Researcher: Which surface of the Brix domain-containing protein does this antibody Fv cover?

Target: MNVKHLSISNYQDIQKISSSVKIIHLRKFASIKLIKKILKKNSGIEKISLSKYVYTRSNSHVFDFIEDNDIEVSIRNKGPGRPNLLETIRI

Starting design: VH: EVQLVQSGAEVKKPGSSVKVSCKASGYTDTGFSISWVRQAPGQGLEWMGEISRRLGKVYYAQKFQGRVTITADESTSTAYMELSSLRSEDTAVYYCARFVIDPEDLDYWGQGTLVTVSS VL: NFMLTQPHSVSESPGKTVTISCTRSSGSIDDQDVQWYQQRPGSAPTTVIYRYDERASGVPDRFSGSIDSSSNSASLTISGLKTEDEADYYCQSYDESFDSDVFGGGTKLTVL

Computed backbone of the complex, before any changes:
Amino acid sequence: MNVKHLSISNYQDIQKISSSVKIIHLRKFASIKLIKKILKKNSGIEKISLSKYVYTRSNSHVFDFIEDNDIEVSIRNKGPGRPNLLETIRI
Amino acid sequence: EVQLVQSGAEVKKPGSSVKVSCKASGYTDTGFSISWVRQAPGQGLEWMGEISRRLGKVYYAQKFQGRVTITADESTSTAYMELSSLRSEDTAVYYCARFVIDPEDLDYWGQGTLVTVSS
Amino acid sequence: NFMLTQPHSVSESPGKTVTISCTRSSGSIDDQDVQWYQQRPGSAPTTVIYRYDERASGVPDRFSGSIDSSSNSASLTISGLKTEDEADYYCQSYDESFDSDVFGGGTKLTVL
């Protein structure tokens, strides 16, 4: 199964999201505003991954919002292209 | 509003320990980390370590590894930093801080705790 | 850890423009976001710039941030200098290899 991944660093990168993308890696930050814009572009996103740094320094309400939309949160040190899962977090 | 309130100034003798507290009030997000940063008189900011409550992990600057212990008490929303084997060079203002990277949020800094180490 | 190097001090006259550099010693300045903090005497630091170039809420638009990949540096620029801008300024970034924050050495800004 070919799962399409995309890393995004800012709001401009949202325009790169196609309907085939299933996994989004957040390289720089995570916010409710950012997630809402991602889902508006592609409501079929299945997983959002981020680094330990982004995960621990983001508001917990962001992750509540992601989980409320039935999207899995996972923690990686690196973006898509070479999976290196340190752990999968469920809320 | 969110505040980080630290314990009061302390005067310590060389070789002893100090434990500084940092209480979060008005705060509802239990997932943020608490970092500790010190500043010696006339010097710059020096990161000491961080406790990540969301990951259940503590990180220490290499310079302080073995002398610093960072803990948290979830029931009181309080983080602690304990520095042992104090020397005069440890005289500094010790800050707790909550760093955020969400552009819709703000960083928070405690008011600072002066620790003076003298004989 | 990598180091962030800042000039020790800078000075300039009111109404003029000053730029404070922050040079990363190893790895790329592009790898991890840079924040800028202002610290006035006797006070805790406050954030003026997030993520290279985004002003924190309430910060005047005469404060701006930038990066220069060719010199591996970030910069804080303050135009239209005012006497209340006299403070210490620190850049900060994250070191993913050591799971630690790194502060620059700080720059004392004097407005003459």

Modeller: It covers a helical stretch and neighbouring loops, where basic Lys28, Lys52 and Arg57 lie among aromatic Phe29, Tyr53 and Tyr55. Target residues have no prefix, H: and L: mark the binder's heavy and light chains, and numbering is sequential along each chain. All structures and binding outcomes here are computed, not measured.

Researcher: The first round is H:S33L in CDR-H1, where serine grazes Thr56 and Arg57. Does binding drop?

Modeller: No, it is predicted to hold steady. Leucine rests against both, but H:Ser52 and H:Phe99 lose their contacts with them, perhaps cancelling the gain. The swap is not kept.

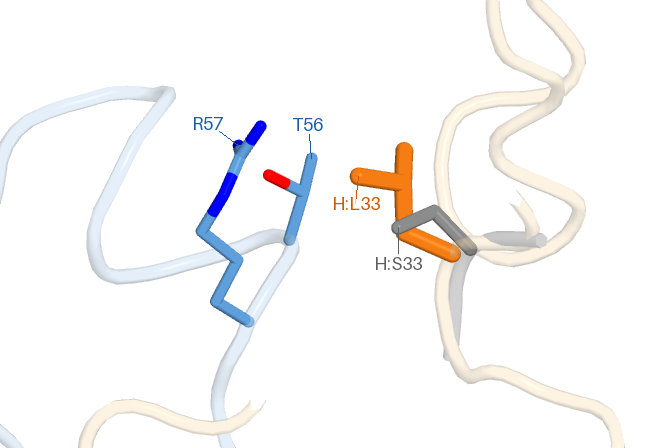
H:S33L beside Thr56 and Arg57, with the old side chain gray, the new one orange and target residues blue. Dashes in these pictures mark polar contacts in a single prediction; some don't hold up in repeat predictions, and the text doesn't count them.

Researcher: Is H:G31T, H:F99D, L:Q32D plus L:Y52D worth pursuing? H:Phe99 in CDR-H3 lies against Arg57, while the others skim Ser60, Lys28 or Tyr53.

Modeller: No, predicted binding is far worse. No reliable bound arrangement emerges, so contacts cannot explain the loss.

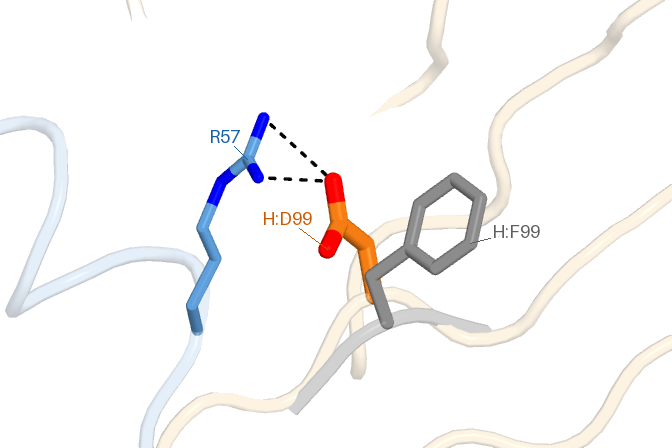
H:F99D with Arg57.

Researcher: H:Arg54 in CDR-H2 hydrogen-bonds to the Tyr55 and Ser58 backbones, and H:Ile101 in CDR-H3 to the Arg57 backbone. L:Gln35 brushes Tyr53, and L:Asp99 pairs with Lys52. Do H:R54I, H:I101L, L:Q35V and L:D99G make the binder stick better?

Modeller: No, modelled binding worsens. Both new heavy-chain residues keep their packing, but those hydrogen bonds and the salt bridge disappear, suggesting that packing alone is insufficient.

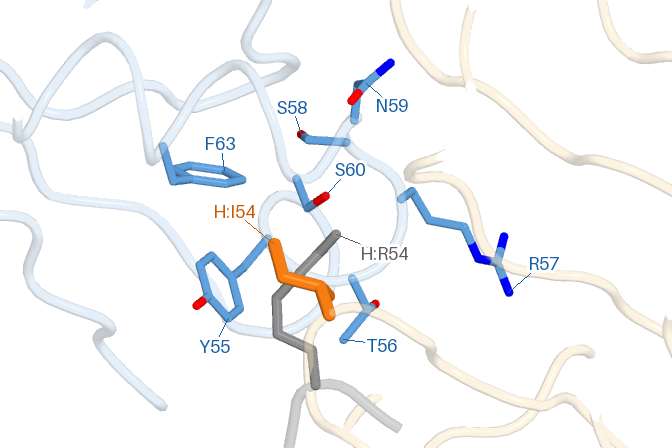
H:R54I near Tyr55, Ser58, Ser60 and Phe63.

Researcher: H:F99L removes the ring lying against Arg57. Is binding preserved, improved or reduced?

Modeller: Improved in the prediction, making this the best design so far. Leucine hardly reaches Arg57, but H:Ser33 gains a backbone hydrogen bond with Thr56, and L:Asp31 one with Arg27. The smaller side chain may let neighbouring loops settle.

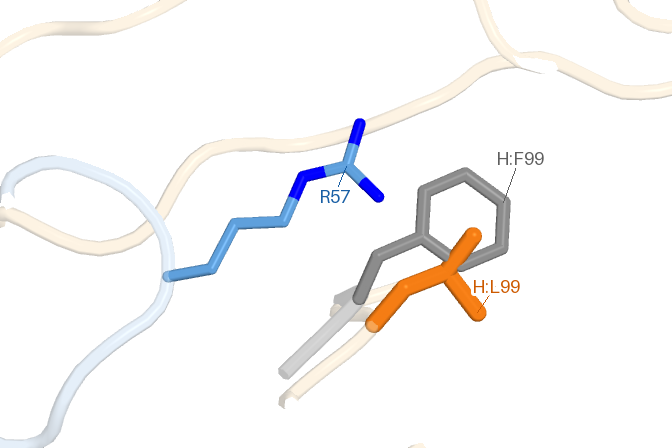
H:F99L beside Arg57.

Researcher: H:Phe32 now covers Arg57, Ser58 and Asn59, H:Leu99 and H:Val100 graze Arg57, and L:Asp33 pairs with Lys28. Judge H:F32W, H:L99Y, H:V100D and L:D33E together: does binding drop?

Modeller: Yes, predicted binding drops sharply. Tyrosine meets Arg57, but tryptophan trades packing against Arg57 and Ser58 for a hydrogen bond, and glutamate loses the Lys28 salt bridge. Either loss could contribute.

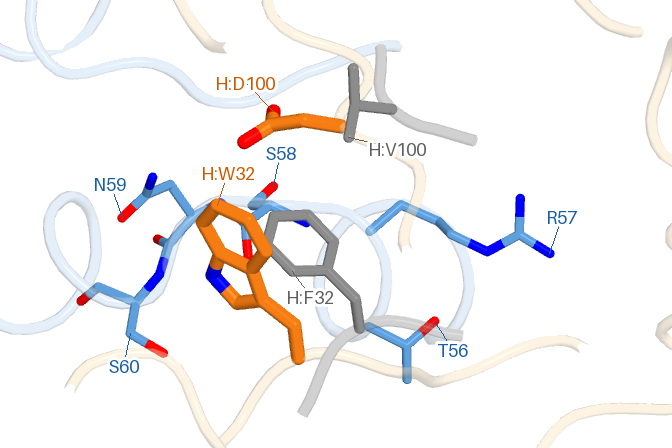
H:F32W and H:V100D near Arg57, Ser58 and Asn59.

Researcher: Is H:S33T, H:R54E, L:D31K plus L:E96Y worth pursuing? The original heavy-chain residues bond to the backbone at Thr56, Tyr55 and Ser58, and both light-chain acids engage Arg27.

Modeller: No, it is expected to bind worse. The binder shifts, and although the new tyrosine finds Ser51 and Tyr53, those backbone bonds and Arg27 links vanish. Removing acids beside a basic loop may be part of the cost.

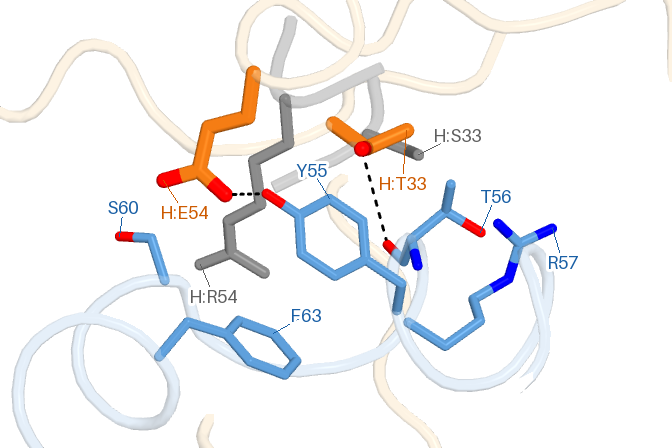
H:R54E and H:S33T near Tyr55 and Thr56, with the old binder laid onto the new pose.

Researcher: H:Ser33 bonds to Thr56, H:Leu99 skims Arg57, H:Ile101 contacts Phe29, Tyr53, Val54 and Arg57, and L:Asp33 pairs with Lys28. Do H:S33A, H:L99F, H:I101V and L:D33P tighten binding?

Modeller: Yes, computed binding improves, and this becomes the best design so far. Alanine keeps the Thr56 backbone bond, and phenylalanine returns to Arg57. Valine exchanges Val54 for Ser58 and bonds to Arg57's backbone, while proline gives up the salt bridge but lies against Lys28 and Tyr53. A closer fit may explain the combined gain.

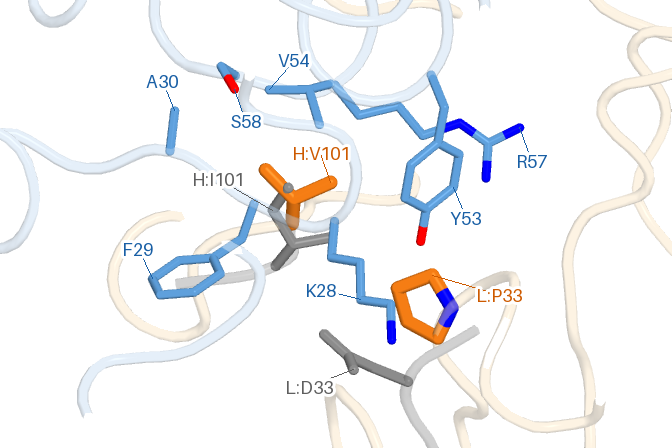
H:I101V and L:D33P among Lys28, Phe29, Tyr53 and Arg57.

Researcher: L:Tyr94 in CDR-L3 hydrogen-bonds to Lys52 and leans on Tyr53 and Arg57. Is binding preserved, improved or reduced following L:Y94W?

Modeller: Reduced, by prediction. Tryptophan keeps the packing but lacks the hydroxyl and loses the bond. H:Glu50 and H:Tyr59 also release Lys52, and its renewed pairing with L:Asp99 apparently cannot compensate.

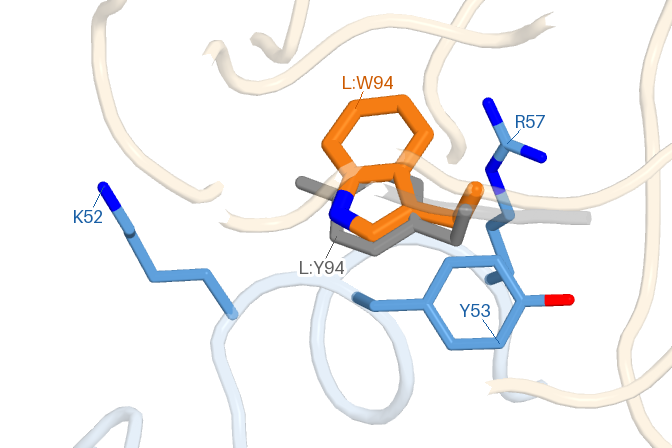
L:Y94W with Lys52, Tyr53 and Arg57.

Researcher: In the same loop, L:Gln92 only brushes Arg57. Does binding drop with L:Q92D?

Modeller: No, modelled binding holds steady, and the swap is left out. Aspartate makes no lasting target contact, so its charge probably goes unused.

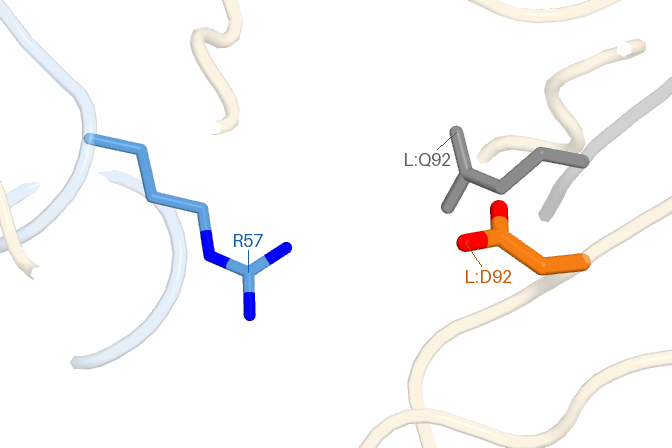
L:Q92D with Arg57.

Researcher: L:Gln32 in CDR-L1 skirts Arg27, Lys28 and Tyr53. Is L:Q32M worth pursuing?

Modeller: Not for binding, which is predicted to be about the same, so glutamine stays. Methionine settles against Tyr53, but losses elsewhere, including H:Phe99's contact with Arg57, may offset that.

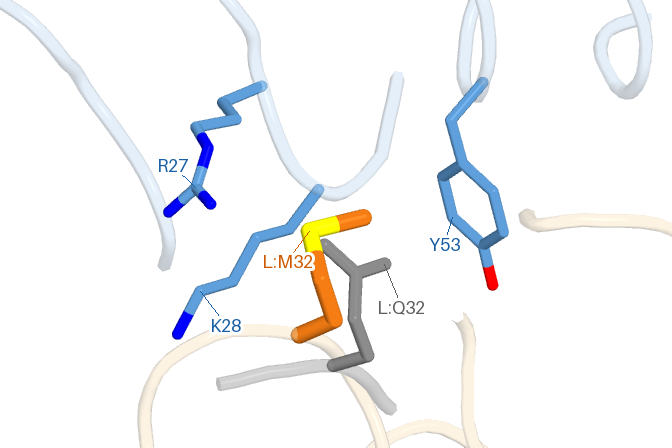
L:Q32M near Arg27, Lys28 and Tyr53.

Researcher: H:Val101 sits among Phe29, Tyr53, Arg57 and Ser58. Does reverting it with H:V101I make the binder stick better?

Modeller: No, predicted binding worsens. Isoleucine keeps the backbone bond but reaches Val54 instead of Ser58, while H:Ser52 leaves Thr56 and L:Tyr94 leaves Arg57. This round isolates valine's benefit and suggests little room for an extra carbon.

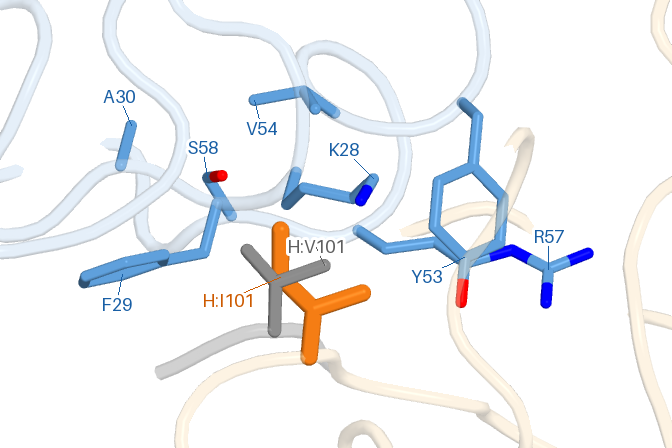
H:V101I among Phe29, Tyr53, Val54, Arg57 and Ser58.

Researcher: H:Arg53 in CDR-H2 has no persistent target contact. Where does H:R53N leave binding?

Modeller: Greatly reduced, in the prediction. Asparagine has no stable partner either, so direct contacts do not explain it. Links to Ser58, Asn59 and Arg27 are lost elsewhere, which may mean the arginine supports loop shape.

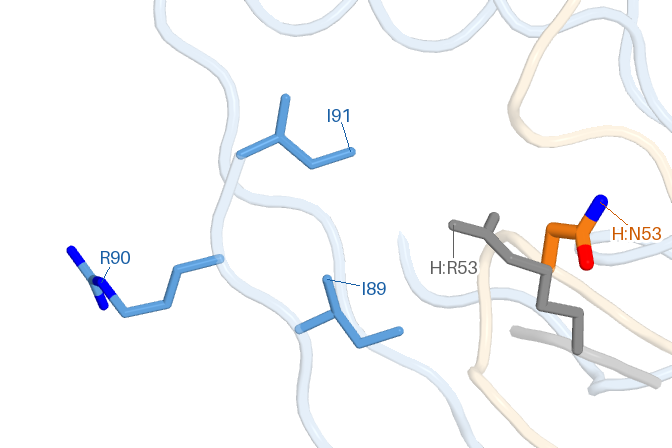
H:R53N with Ile89, Arg90 and Ile91.

Researcher: H:Phe32 and H:Phe99 flank Arg57, L:Asp101 forms a salt bridge with it, and H:Tyr59 touches Lys52. Does binding drop with H:F32H, H:Y59D, H:F99W and L:D101Y?

Modeller: Yes, computed binding falls steeply. Tryptophan and tyrosine still contact Arg57, and the new aspartate pairs with Lys52, but histidine only grazes Thr56. Arg57 loses both H:Phe32's cover and a charge partner, a plausible cause.

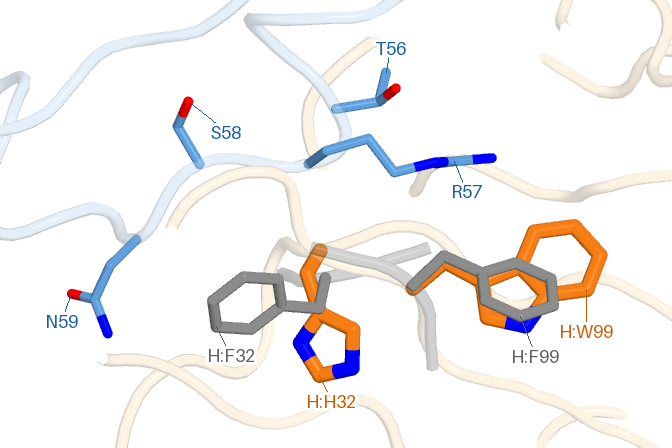
H:F32H and H:F99W near Thr56, Arg57, Ser58 and Asn59.

Researcher: Is H:F32Y, H:R54K, L:D31N plus L:Q35V worth pursuing? H:Phe32 spans Arg57 to Asn59, H:Arg54 engages Tyr55, Ser58 and Phe63, L:Asp31 pairs with Arg27, and L:Gln35 brushes Tyr53.

Modeller: No, it is expected to bind worse. Tyrosine keeps its packing and lysine its backbone bonds, but the Phe63 contact and that Arg27 salt bridge go. Lysine's shorter reach and asparagine's missing charge may both matter.

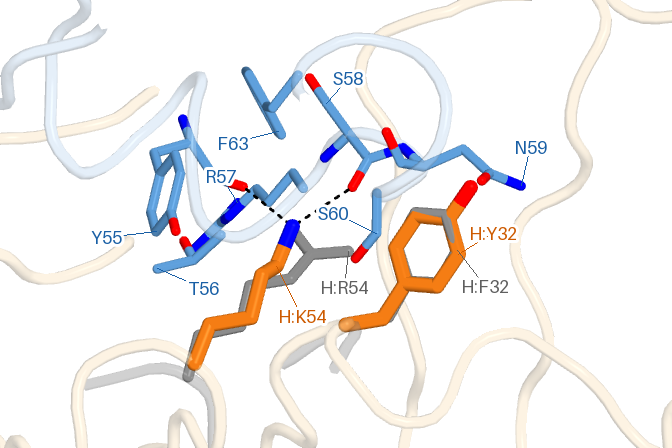
H:R54K and H:F32Y near Tyr55, Ser58, Asn59 and Phe63.

Researcher: Does H:Y59D alone, replacing the CDR-H2 ring against Lys52, strengthen binding?

Modeller: No, predicted binding stays roughly level, and tyrosine remains. Aspartate gains a salt bridge to Lys52, but that lysine loses its L:Tyr94 bond and sits near the positive H:Lys57, probably an even trade.

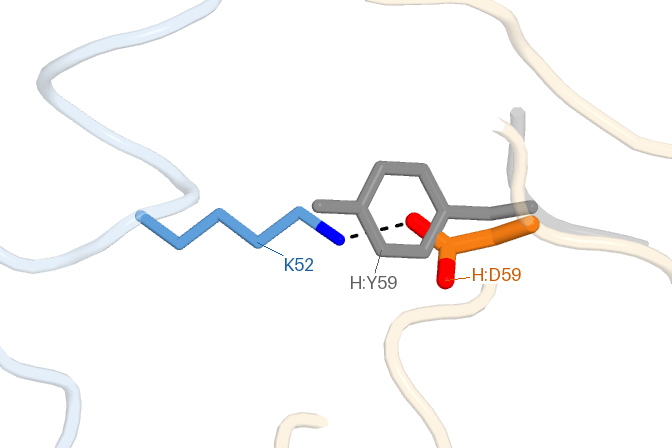
H:Y59D beside Lys52.

Researcher: H:Phe32 covers Arg57 to Asn59, and H:Leu55 rests on Lys52, Tyr55 and Thr56. L:Pro33 touches Lys28 and Tyr53, and L:Tyr52 hydrogen-bonds to Lys28. Is binding preserved, improved or reduced following H:F32L, H:L55N, L:P33I and L:Y52F?

Modeller: Much reduced, as modelled. Leucine and isoleucine keep their predecessors' partners, but asparagine hardly meets the helix, phenylalanine cannot make the Lys28 bond, and the binder shifts. Losing H:Leu55's hydrophobic support may contribute.

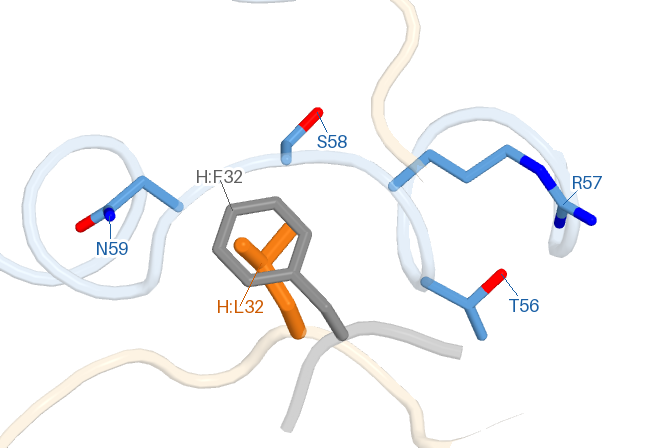
H:F32L near Arg57, Ser58 and Asn59.

Researcher: Which design is best overall?

Modeller: The one from round seven, carrying H:S33A, H:I101V and L:D33P, with H:Phe99 restored. It is predicted to bind far better than the start, with a confidently modelled interface.

Final design: VH: EVQLVQSGAEVKKPGSSVKVSCKASGYTDTGFAISWVRQAPGQGLEWMGEISRRLGKVYYAQKFQGRVTITADESTSTAYMELSSLRSEDTAVYYCARFVVDPEDLDYWGQGTLVTVSS VL: NFMLTQPHSVSESPGKTVTISCTRSSGSIDDQPVQWYQQRPGSAPTTVIYRYDERASGVPDRFSGSIDSSSNSASLTISGLKTEDEADYYCQSYDESFDSDVFGGGTKLTVL

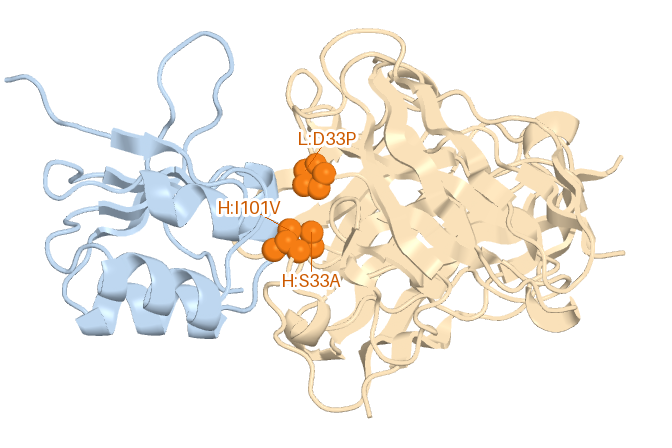
The final complex, with the target pale blue, the binder pale orange and side chains that differ from the start as orange spheres.

Researcher: What does this target want from a binder?

Modeller: The predictions favor surrounding Arg57 with the acids H:Glu50 and L:Asp101 and the hydrophobic H:Phe32, H:Phe99 and H:Val101. Valine beats isoleucine there, while leucine at H:99 beats phenylalanine in the starting design. Along the helix, they favor H:Arg54 for backbone bonds, H:Leu55 for packing, a small residue at H:33, and L:Tyr94 for its bond to Lys52. Arg27 takes the acids L:Asp31 and L:Glu96, while Lys28 takes L:Pro33 and L:Tyr52.

They argue against enlarging H:Val101 or L:Tyr94, and against assuming H:Arg53 is dispensable because it lacks contacts. Stripping partners from Arg57 or Arg27 also looks costly, though that evidence comes mostly from combined swaps. A new contact seems to offer little when it displaces an existing one.